User: What surface of the target does this nanobody cover?

Model: The target is a DsrE family protein from Pseudomonadota. The nanobody covers a largely nonpolar helix near its C-terminus and the strand that follows. The structures and effects described here are a model's predictions, plausible but unverified by experiment.

User: These are the sequences, each numbered sequentially, without an antibody numbering scheme.

Target: MGTAKTLVVLGRHDHTEAMRVAAGLTIFGHAVRLILMGGPVADTPENAVQAESLELADVEPETTVPDQGLPYLDTAALAAALATAEAVISL

Starting nanobody: QVQLQESGGGLEQPGGSLRLSCATSGVQYSPLFGGWYRQAPGKQRELVATFMDEVPAKYADFVEGRFTISRDNAKNTVYLQMNGLRPEDTAVYYCHALFEYGDSFLMRSYWGQGTQVTVSS

Structure prediction before any mutation:
């Protein structure tokens, strides 16, 4: 009998969708890391909704962009997260 | 299924060069993410070099400009060119790649079996 798998949701192109998917997977019982890349998260109503969903799911996003007020991953930490994840969802 | 096979390791002298290859079979396209790791006896496996599509390659600090990661998408092969070899580079070198699984946006990690690099003192 397997246990819940640790997943990485990697937001490369669509931060809104990455946040939504991470929150949903966590609510369904997966262990999820959400990692946002490519730039700061835009200040939009859609992203505010997804940020609320993440808070409710107790998911703290991580970022590869410095100085965003989120936990920061340097190159080595990002590579380790991707290499050790059971699966990666790239959005 | 998907398999990764490293080659190109061997014995070299300090200052020498080796080119490692990581051939991929069982999939028709290049990975989204690829990288090289190494593990010396008694040490943890550590990142050497990595890349993603549309992002420049990233290297561990100890590389100090001596190694270059590249790929040939037509051959589904990832390379690590290693110049200026030092005894501390002695390790088993592993390639890692993420490929899409099935028809979903899920990706899985795959690892090769490793190739030994030995740099004499």
């Amino acid at each position: 009998m397997g246990t819940a798998k640790t997943l990485v949701v990697l937001g490369r192109h669509d931060h809104t969708e990455a946040m939504r998917v991470a929150a949903g997977l966590t609510i369904f019982g997966h262990a999820v890391r959400l990692i946002l890349m490519g730039g700061p998260v835009a200040d939009t109503p859609e992203n505010a909704v997804q940020a609320e969903s993440l808070e409710l799911a107790d998911v703290e996003p991580e970022t590869t962009v410095p100085d965003q007020g989120l936990p920061y991953l340097d190159t080595a930490a990002l590579a380790a997260a991707l290499a050790t994840a059971e699966a990666v969802i790239s959005l | 299924q998907v398999q990764l096979q490293e080659s190109g390791g061997g014995l070299e002298q300090p200052g020498g060069s080796l080119r490692l290859s990581c051939a991929t079979s069982g999939v028709q396209y290049s990975p989204l993410f690829g990288g090289w790791y190494r593990q010396a006896p008694g040490k943890q496996r550590e990142l050497v070099a990595t890349f993603m599509d549309e992002v420049p390659a990233k290297y561990a600090d100890f590389v100090e400009g001596r190694f270059t990661i590249s790929r040939d998408n037509a051959k589904n092969t990832v390379y690590l060119q290693m110049n200026g070899l030092r005894p501390e580079d002695t390790a088993v070198y592993y390639c890692h790649a993420l490929f899409e699984y099935g028809d979903s946006f899920l990706m899985r990690s795959y690892w090769g079996q490793g190739t030994q690099v030995t740099v004499s003192s």

Replacements are always in the binder, and each design is compared with the best so far, the baseline. In CDR3, Phe105 grazes the target's Val88, Ile89 and Ser90, and Arg108 grazes Glu86 and Ala87. Does Phe105→Tyr/Arg108→Asn improve binding?

Model: No, the prediction is roughly neutral, so the baseline stays. Tyr105 forms a backbone hydrogen bond with the target's Ser90 and packs against Leu91, while Asn108 has no lasting contact. The gain and loss may offset each other.

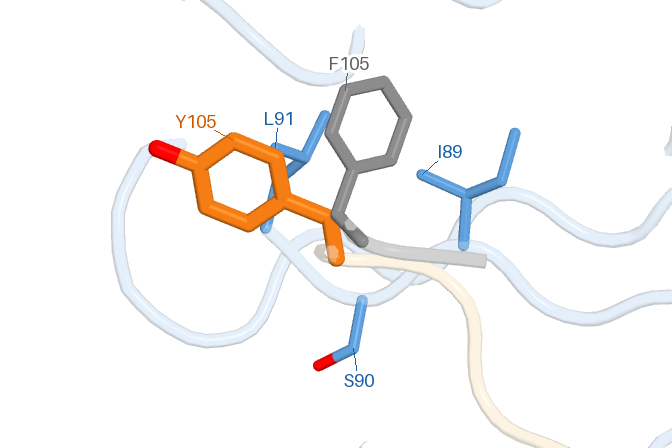
Phe105→Tyr beside target Ile89, Ser90 and Leu91, with the old side chain gray, the new one orange and the target blue. Here and below, any dashes link polar atoms that lie close in one sampled model; the description keeps to bonds found in a majority of the models.

User: Val55 in CDR2 has no lasting contact, and Ser109 in CDR3 hydrogen-bonds to the backbone of the target's Leu82. Does Val55→Leu/Ser109→Asn sacrifice binding strength?

Model: No, predicted strength improves, and this becomes the baseline. Leu55 only brushes the target's Met37. Asn109 hydrogen-bonds to the backbone of Leu82, Ala83 and Ala85 and rests against Ala83. Its amide plausibly suits the exposed carbonyls where the helix ends, though either replacement could contribute.

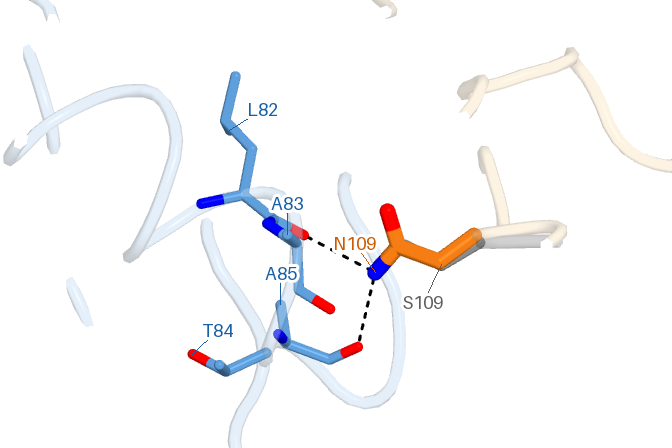
Ser109→Asn beside target Leu82, Ala83 and Ala85.

User: Asp53 in CDR2 forms a salt bridge with the target's Arg12. In this baseline, Phe105 has a backbone bond to Ser90 and packs against Leu91. Tell me if Asp53→Ser/Phe105→Tyr compromises binding.

Model: No, predicted binding is intact, and the baseline stands. Tyr105 keeps phenylalanine's contacts, while Ser53 loses the salt bridge and the binder's Leu106 leaves the target's Ala87. The bridge seems dispensable, perhaps because water competes for the charges.

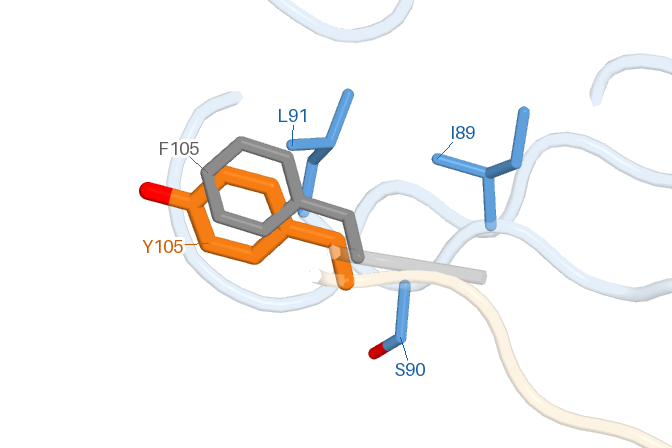
Phe105→Tyr beside target Ser90 and Leu91.

User: Glu54 in CDR2 skims the target's His13, and His96 in CDR3 packs against Ala83. Does Glu54→Leu/His96→Tyr improve binding?

Model: No, predicted binding is far worse, and the design is dropped. The nanobody has no reliable placement, so its contacts can't be read. Tyrosine may be too large against the helix, but Leu54 could also be responsible.

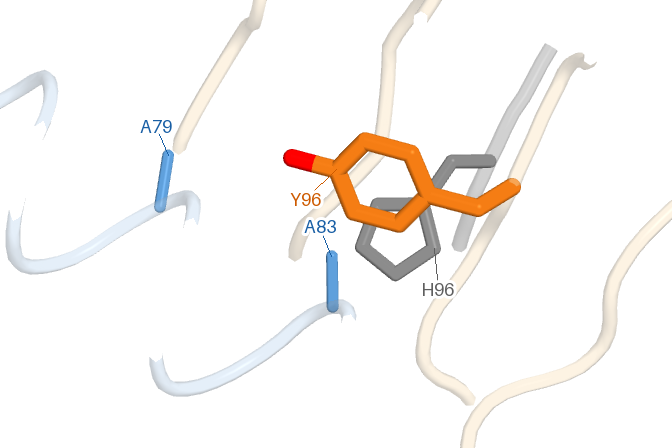
His96→Tyr beside target Ala79 and Ala83.

User: In CDR3, Leu98 packs against the target's Leu82 and Val88, and Leu106 against Ala87. Does Leu98→Ile/Leu106→Phe sacrifice strength?

Model: Yes, predicted strength falls, so neither is kept. Ile98 retains the target's Leu82 but loses Val88, and Phe106 lies against Ile89 instead of Ala87. Isoleucine branches nearer the backbone and may span helix and strand less well.

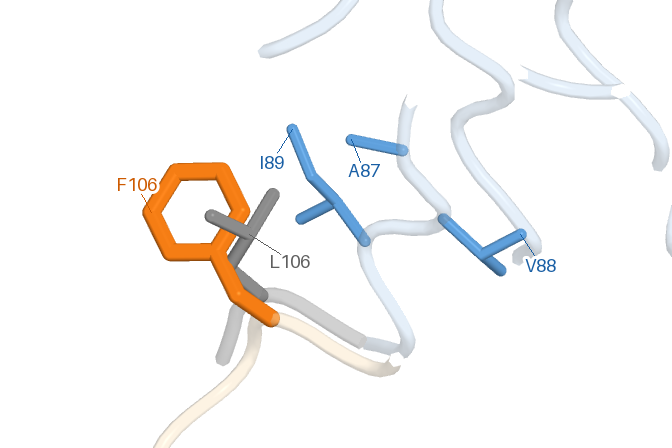
Leu106→Phe beside target Ala87, Val88 and Ile89.

User: Phe105 holds the target's Ser90 and Leu91, and Asn109 bonds to the helix end. Tell me if Phe105→Ser/Asn109→His compromises binding.

Model: Yes, severely in the prediction, and the baseline stays. No dependable binding position emerges. Serine gives up nonpolar surface, and histidine's ring may not reproduce asparagine's hydrogen bonds; either could matter.

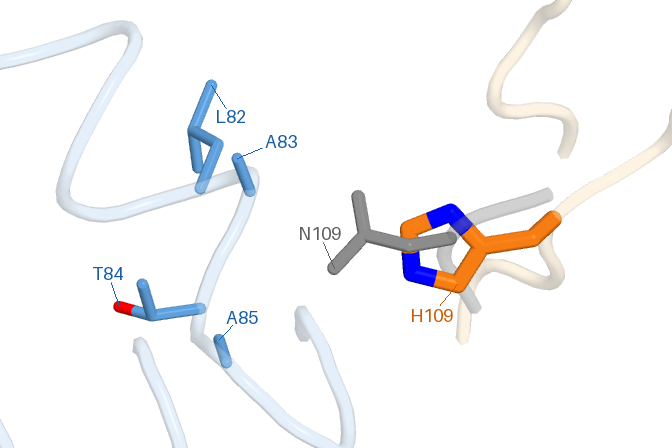
Asn109→His beside target Leu82, Ala83 and Ala85.

User: Leu98 spans the target's Leu82 and Val88, near the backbone that Asn109 binds. Does Leu98→Val/Asn109→Trp improve binding?

Model: No, it is predicted to make binding much worse and is set aside. The model cannot place the nanobody with confidence. Valine shortens a nonpolar contact, while tryptophan probably crowds a spot suited to a small polar group.

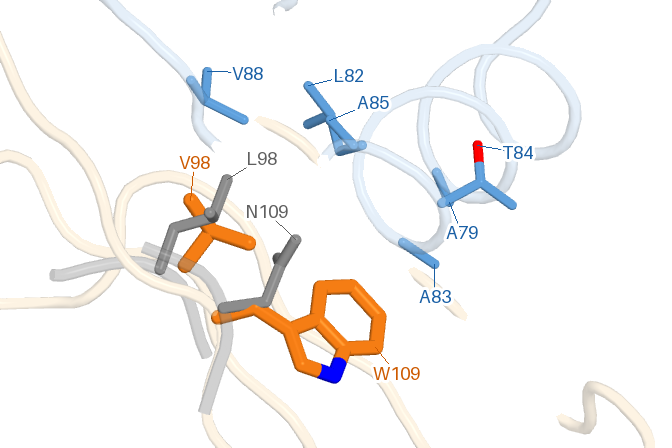
Asn109→Trp/Leu98→Val beside target Leu82, Ala83, Ala85 and Val88.

User: Met52 in CDR2 lies against the target's Leu78 and Ala79, and His96 against Ala83. Does Met52→Gln/His96→Met sacrifice strength?

Model: Yes, the predicted loss is large, and the baseline holds. How the chains meet is uncertain. Glutamine would put a polar amide on a nonpolar patch, a possible cost that can't be separated from losing His96.

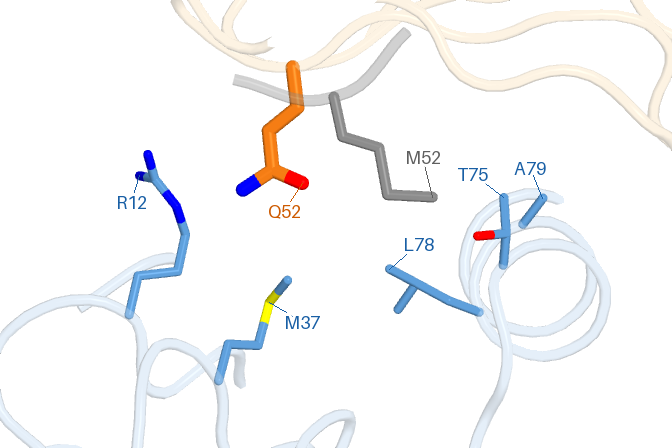
Met52→Gln beside target Thr75, Leu78 and Ala79.

User: Leu32 in CDR1 grazes the target's Arg12, and Asn109 bonds to the backbone of Leu82, Ala83 and Ala85. Tell me if Leu32→Trp/Asn109→Glu compromises binding.

Model: Yes, modelled binding suffers badly, so both are discarded. No convincing arrangement appears. A charged glutamate cannot donate hydrogen bonds to carbonyls as asparagine does, though the bulk of Trp32 may also interfere.

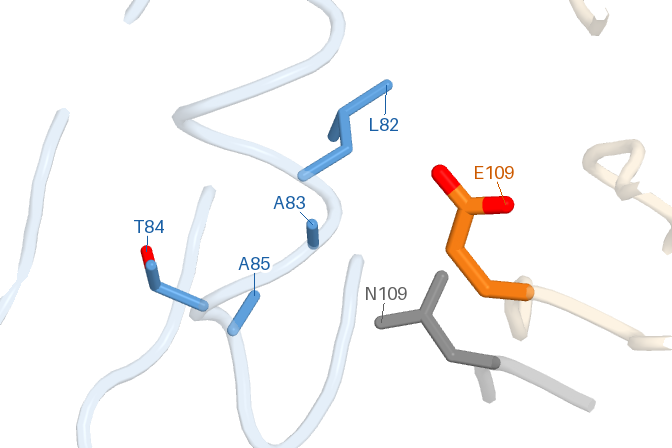
Asn109→Glu beside target Leu82, Ala83 and Ala85.

User: Met52 covers the target's Leu78 and Ala79, and Leu98 covers Leu82 and Val88. Does Met52→Leu/Leu98→Trp improve binding?

Model: No, predicted binding is worse, and the baseline remains. Leu52 touches the target's Thr75 and Leu78, and Trp98 keeps leucine's partners, but the nanobody shifts. CDR2 gains contacts, including a salt bridge from Lys58 to the target's Asp74, while CDR3 loses those from His96 to Ala83, Leu106 to Ala87 and Asn109 to Leu82. The larger ring may push CDR3 out of place.

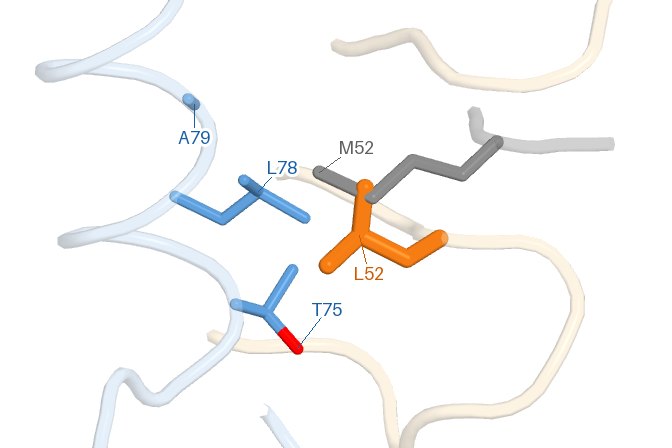
Met52→Leu beside target Thr75, Leu78 and Ala79.

User: Leu55 brushes the target's Met37, and Phe105 meets Ser90 and Leu91. Does Leu55→Asp/Phe105→Leu sacrifice strength?

Model: No, predicted strength is preserved, with no change of baseline. Asp55 makes no lasting contact, and Leu105 packs against the target's Ile89 and Leu91 without the backbone bond. Both positions appear fairly tolerant.

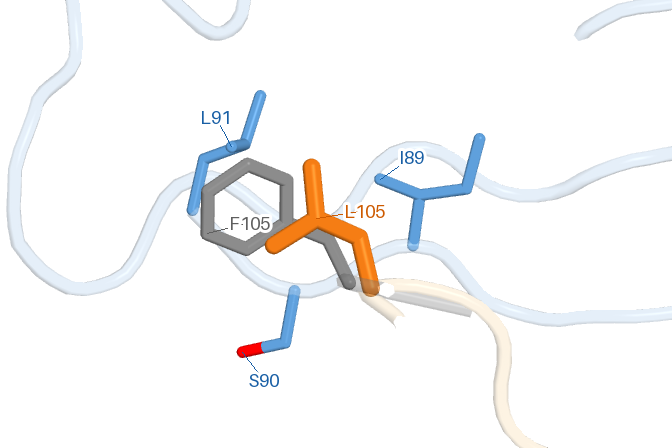
Phe105→Leu beside target Ile89, Ser90 and Leu91.

User: Gly34 in CDR1 has no steady partner, and Leu106 packs against the target's Ala87. Tell me if Gly34→Thr/Leu106→Ile compromises binding.

Model: It doesn't; it strengthens predicted binding and gives a new baseline. Thr34 stays off the target, and Ile106 only skims Val88 and Ile89. The binder's Phe33 trades the target's Leu10 for Leu78 and Ala79, and Tyr37 gains Ala83, while Leu98 loses Val88. The new residues' contacts don't explain the gain; these β-branched side chains might steady the nanobody's strands.

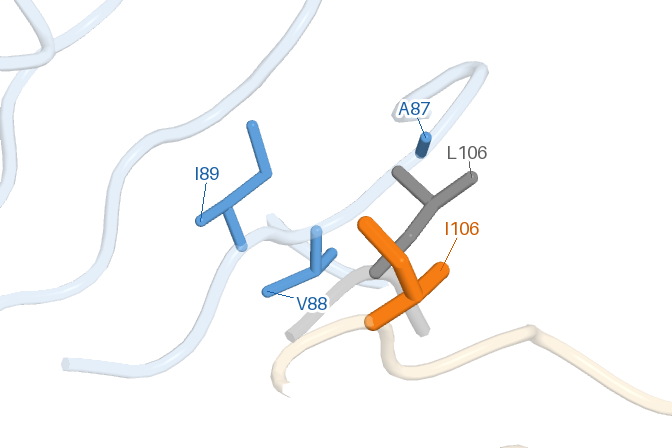
Leu106→Ile beside target Ala87, Val88 and Ile89.

User: Met107 in CDR3 has a backbone hydrogen bond with the target's Val88 and packs against Val88 and Ser90. Arg108 now has no lasting contact. Does Met107→Ala/Arg108→Phe improve binding?

Model: No, predicted binding worsens, so neither carries forward. Ala107 keeps the backbone bond but loses the packing, and Phe108 settles against the target's Ala87. That new contact apparently can't make up for the missing methionine.

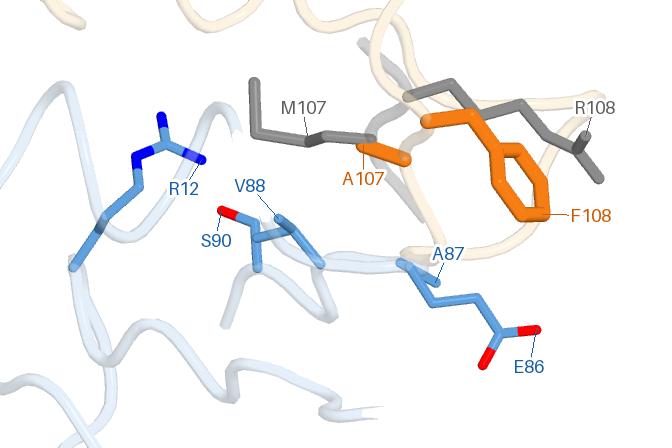
Met107→Ala/Arg108→Phe beside target Ala87, Val88 and Ser90.

User: Lys58 in CDR2 packs against the target's Thr75. Phe105 touches Ile89 and Leu91 and bonds to Ser90's backbone. Does Lys58→Tyr/Phe105→Val sacrifice strength?

Model: No, computed strength improves, and this becomes the baseline. Tyr58 covers the target's Thr75 and Ala76, while Val105 only grazes the strand. The binder's Phe33 moves from Leu78 and Ala79 to Leu10 and Arg12, and Met52 picks up Leu78. A flat ring plausibly suits the helix's small side chains, although Tyr58 isn't tested alone.

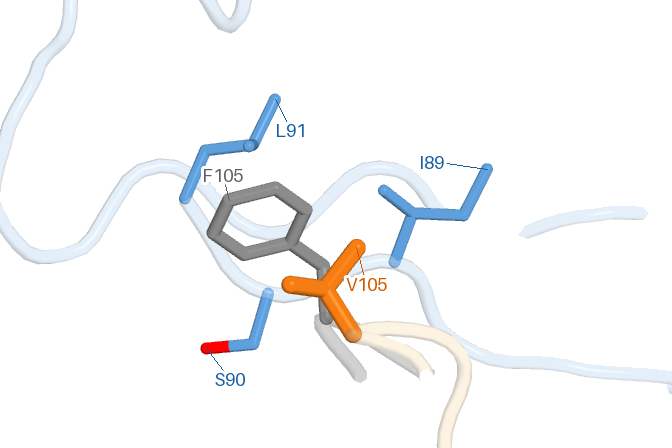
Phe105→Val beside target Ile89, Ser90 and Leu91.

User: Phe33 in CDR1 packs against the target's Leu10, Arg12 and Leu82, and Tyr58 against Thr75 and Ala76. Tell me if Phe33→Glu/Tyr58→Ala compromises binding.

Model: Yes, predicted binding is heavily compromised, and the baseline stays. Glu33 touches only the target's Ala79, forming no salt bridge with Arg12, and Ala58 keeps only Thr75. The framework's Tyr37 and Thr50 gain helix contacts, but these seem a poor exchange for the aromatic rings.

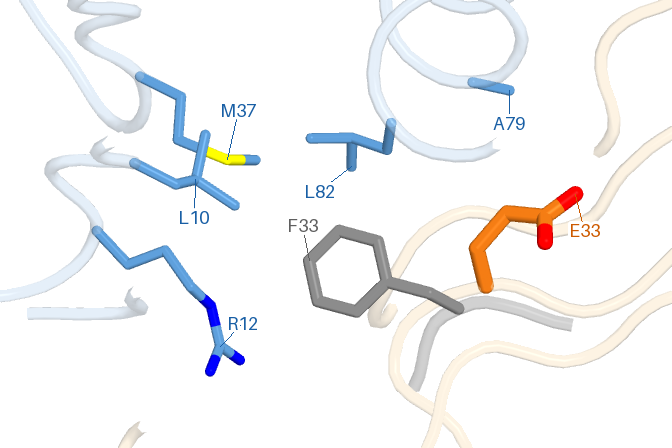
Phe33→Glu beside target Leu10, Arg12, Ala79 and Leu82.

User: Gly102 in CDR3 makes no steady contact, while Met107 lies along the target's Val88 and Ser90. Does Gly102→Asp/Met107→Ala improve binding?

Model: No, it makes modelled binding worse and isn't kept. Asp102 finds no partner. Ala107 still bonds to and touches the target's Val88 but misses Ser90, and the binder's Met52 loses Leu78 and Ala79. Alanine again looks too short, though replacing glycine could also strain the loop.

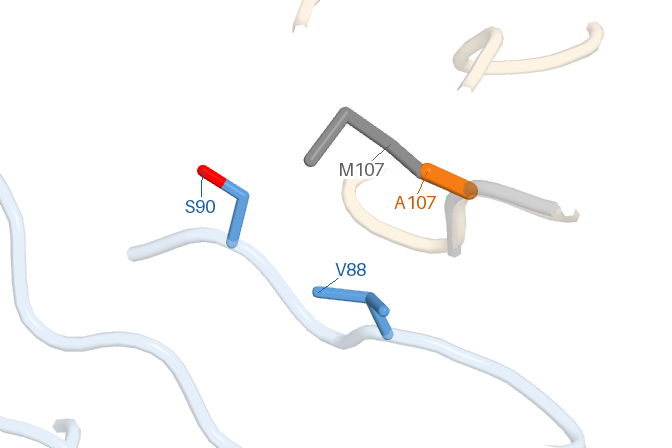
Met107→Ala beside target Val88 and Ser90.

User: Asp53 pairs with the target's Arg12 and packs against Met37, and Met107 meets Val88 and Ser90. Does Asp53→Glu/Met107→Ala sacrifice strength?

Model: Yes, predicted strength drops, leaving the baseline in place. Glu53 loses its contacts despite keeping the charge, and Ala107 retains only the backbone bond. Since Ser53 was tolerated earlier and Ala107 accompanies a decline with different partners, losing methionine is the likelier cause.

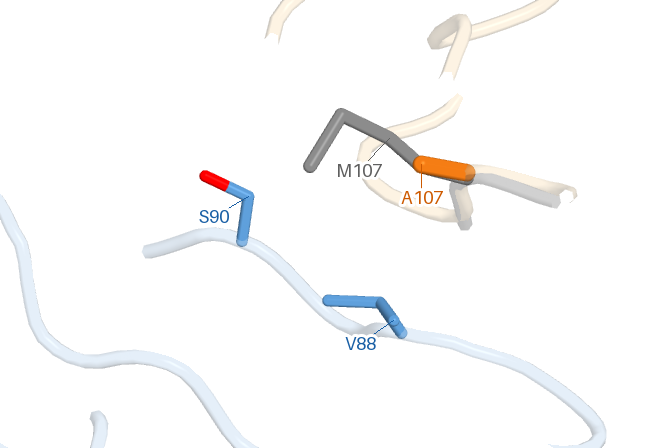
Met107→Ala beside target Val88 and Ser90.

User: Leu55 lightly touches the target's Met37, Thr75 and Leu78, and Ile106 skims Ala87, Val88 and Ile89. Tell me if Leu55→Met/Ile106→Phe compromises binding.

Model: Yes, binding is predicted to weaken, and neither is kept. Met55 has no lasting contact. Phe106 packs against the target's Ile89, while the binder's Phe33 slides from Leu10 and Arg12 to Leu78 and Ala79. Both designs with Phe106 fare worse, suggesting that a ring fits poorly here despite its added contact.

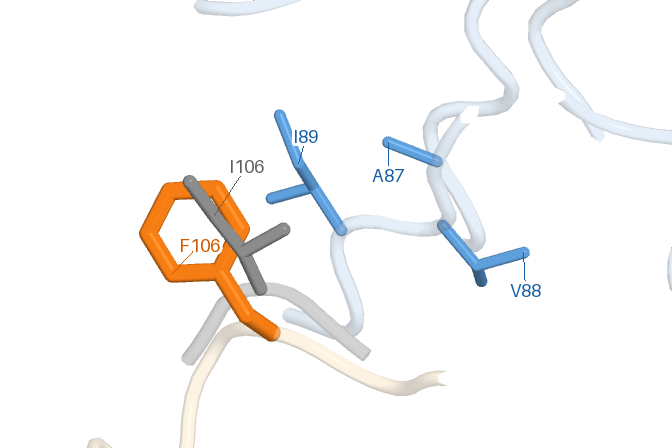
Ile106→Phe beside target Ala87, Val88 and Ile89.

User: Which design is best overall, and what does this target want?

Model: The best carries Gly34→Thr/Val55→Leu/Lys58→Tyr/Phe105→Val/Leu106→Ile/Ser109→Asn. Its predicted binding is far better than the starting nanobody's, and its interface is modelled with confidence.

Final nanobody: QVQLQESGGGLEQPGGSLRLSCATSGVQYSPLFTGWYRQAPGKQRELVATFMDELPAYYADFVEGRFTISRDNAKNTVYLQMNGLRPEDTAVYYCHALFEYGDSVIMRNYWGQGTQVTVSS

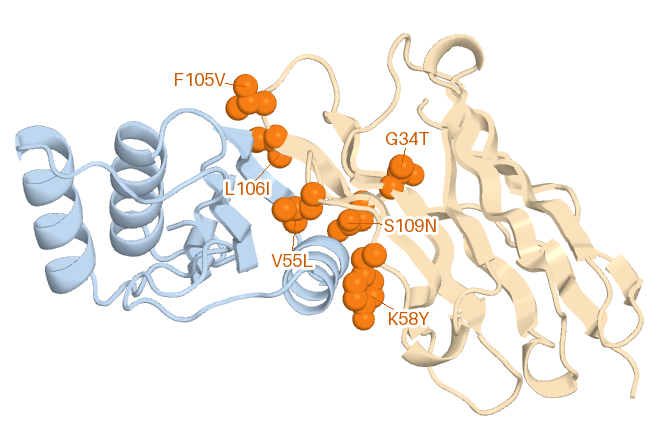
The whole final complex, with the target pale blue, the binder pale orange and side chains that differ from the start as orange spheres.

The predictions favor nonpolar cover along the helix and strand. The binder's Tyr58 lies over the target's Thr75 and Ala76, Met52 over Thr75, Leu78 and Ala79, and Phe33 over Leu10, Arg12 and Leu82. Leu98 spans Leu82 and Val88, while the long side chain of Met107 reaches Val88 and Ser90.

The favored polar contacts go to the target's backbone: Asn109 at the helix end, and Met107's backbone along the strand. The salt bridge from Asp53 to the target's Arg12 appears less important, and binder positions 55 and 105 accept some variety.

Because replacements come in pairs, individual blame is uncertain. Still, the predictions favor keeping His96 and Leu98, and avoiding polar residues at binder positions 33 and 52, phenylalanine at 106, alanine at 107, and bulky or acidic residues at 109.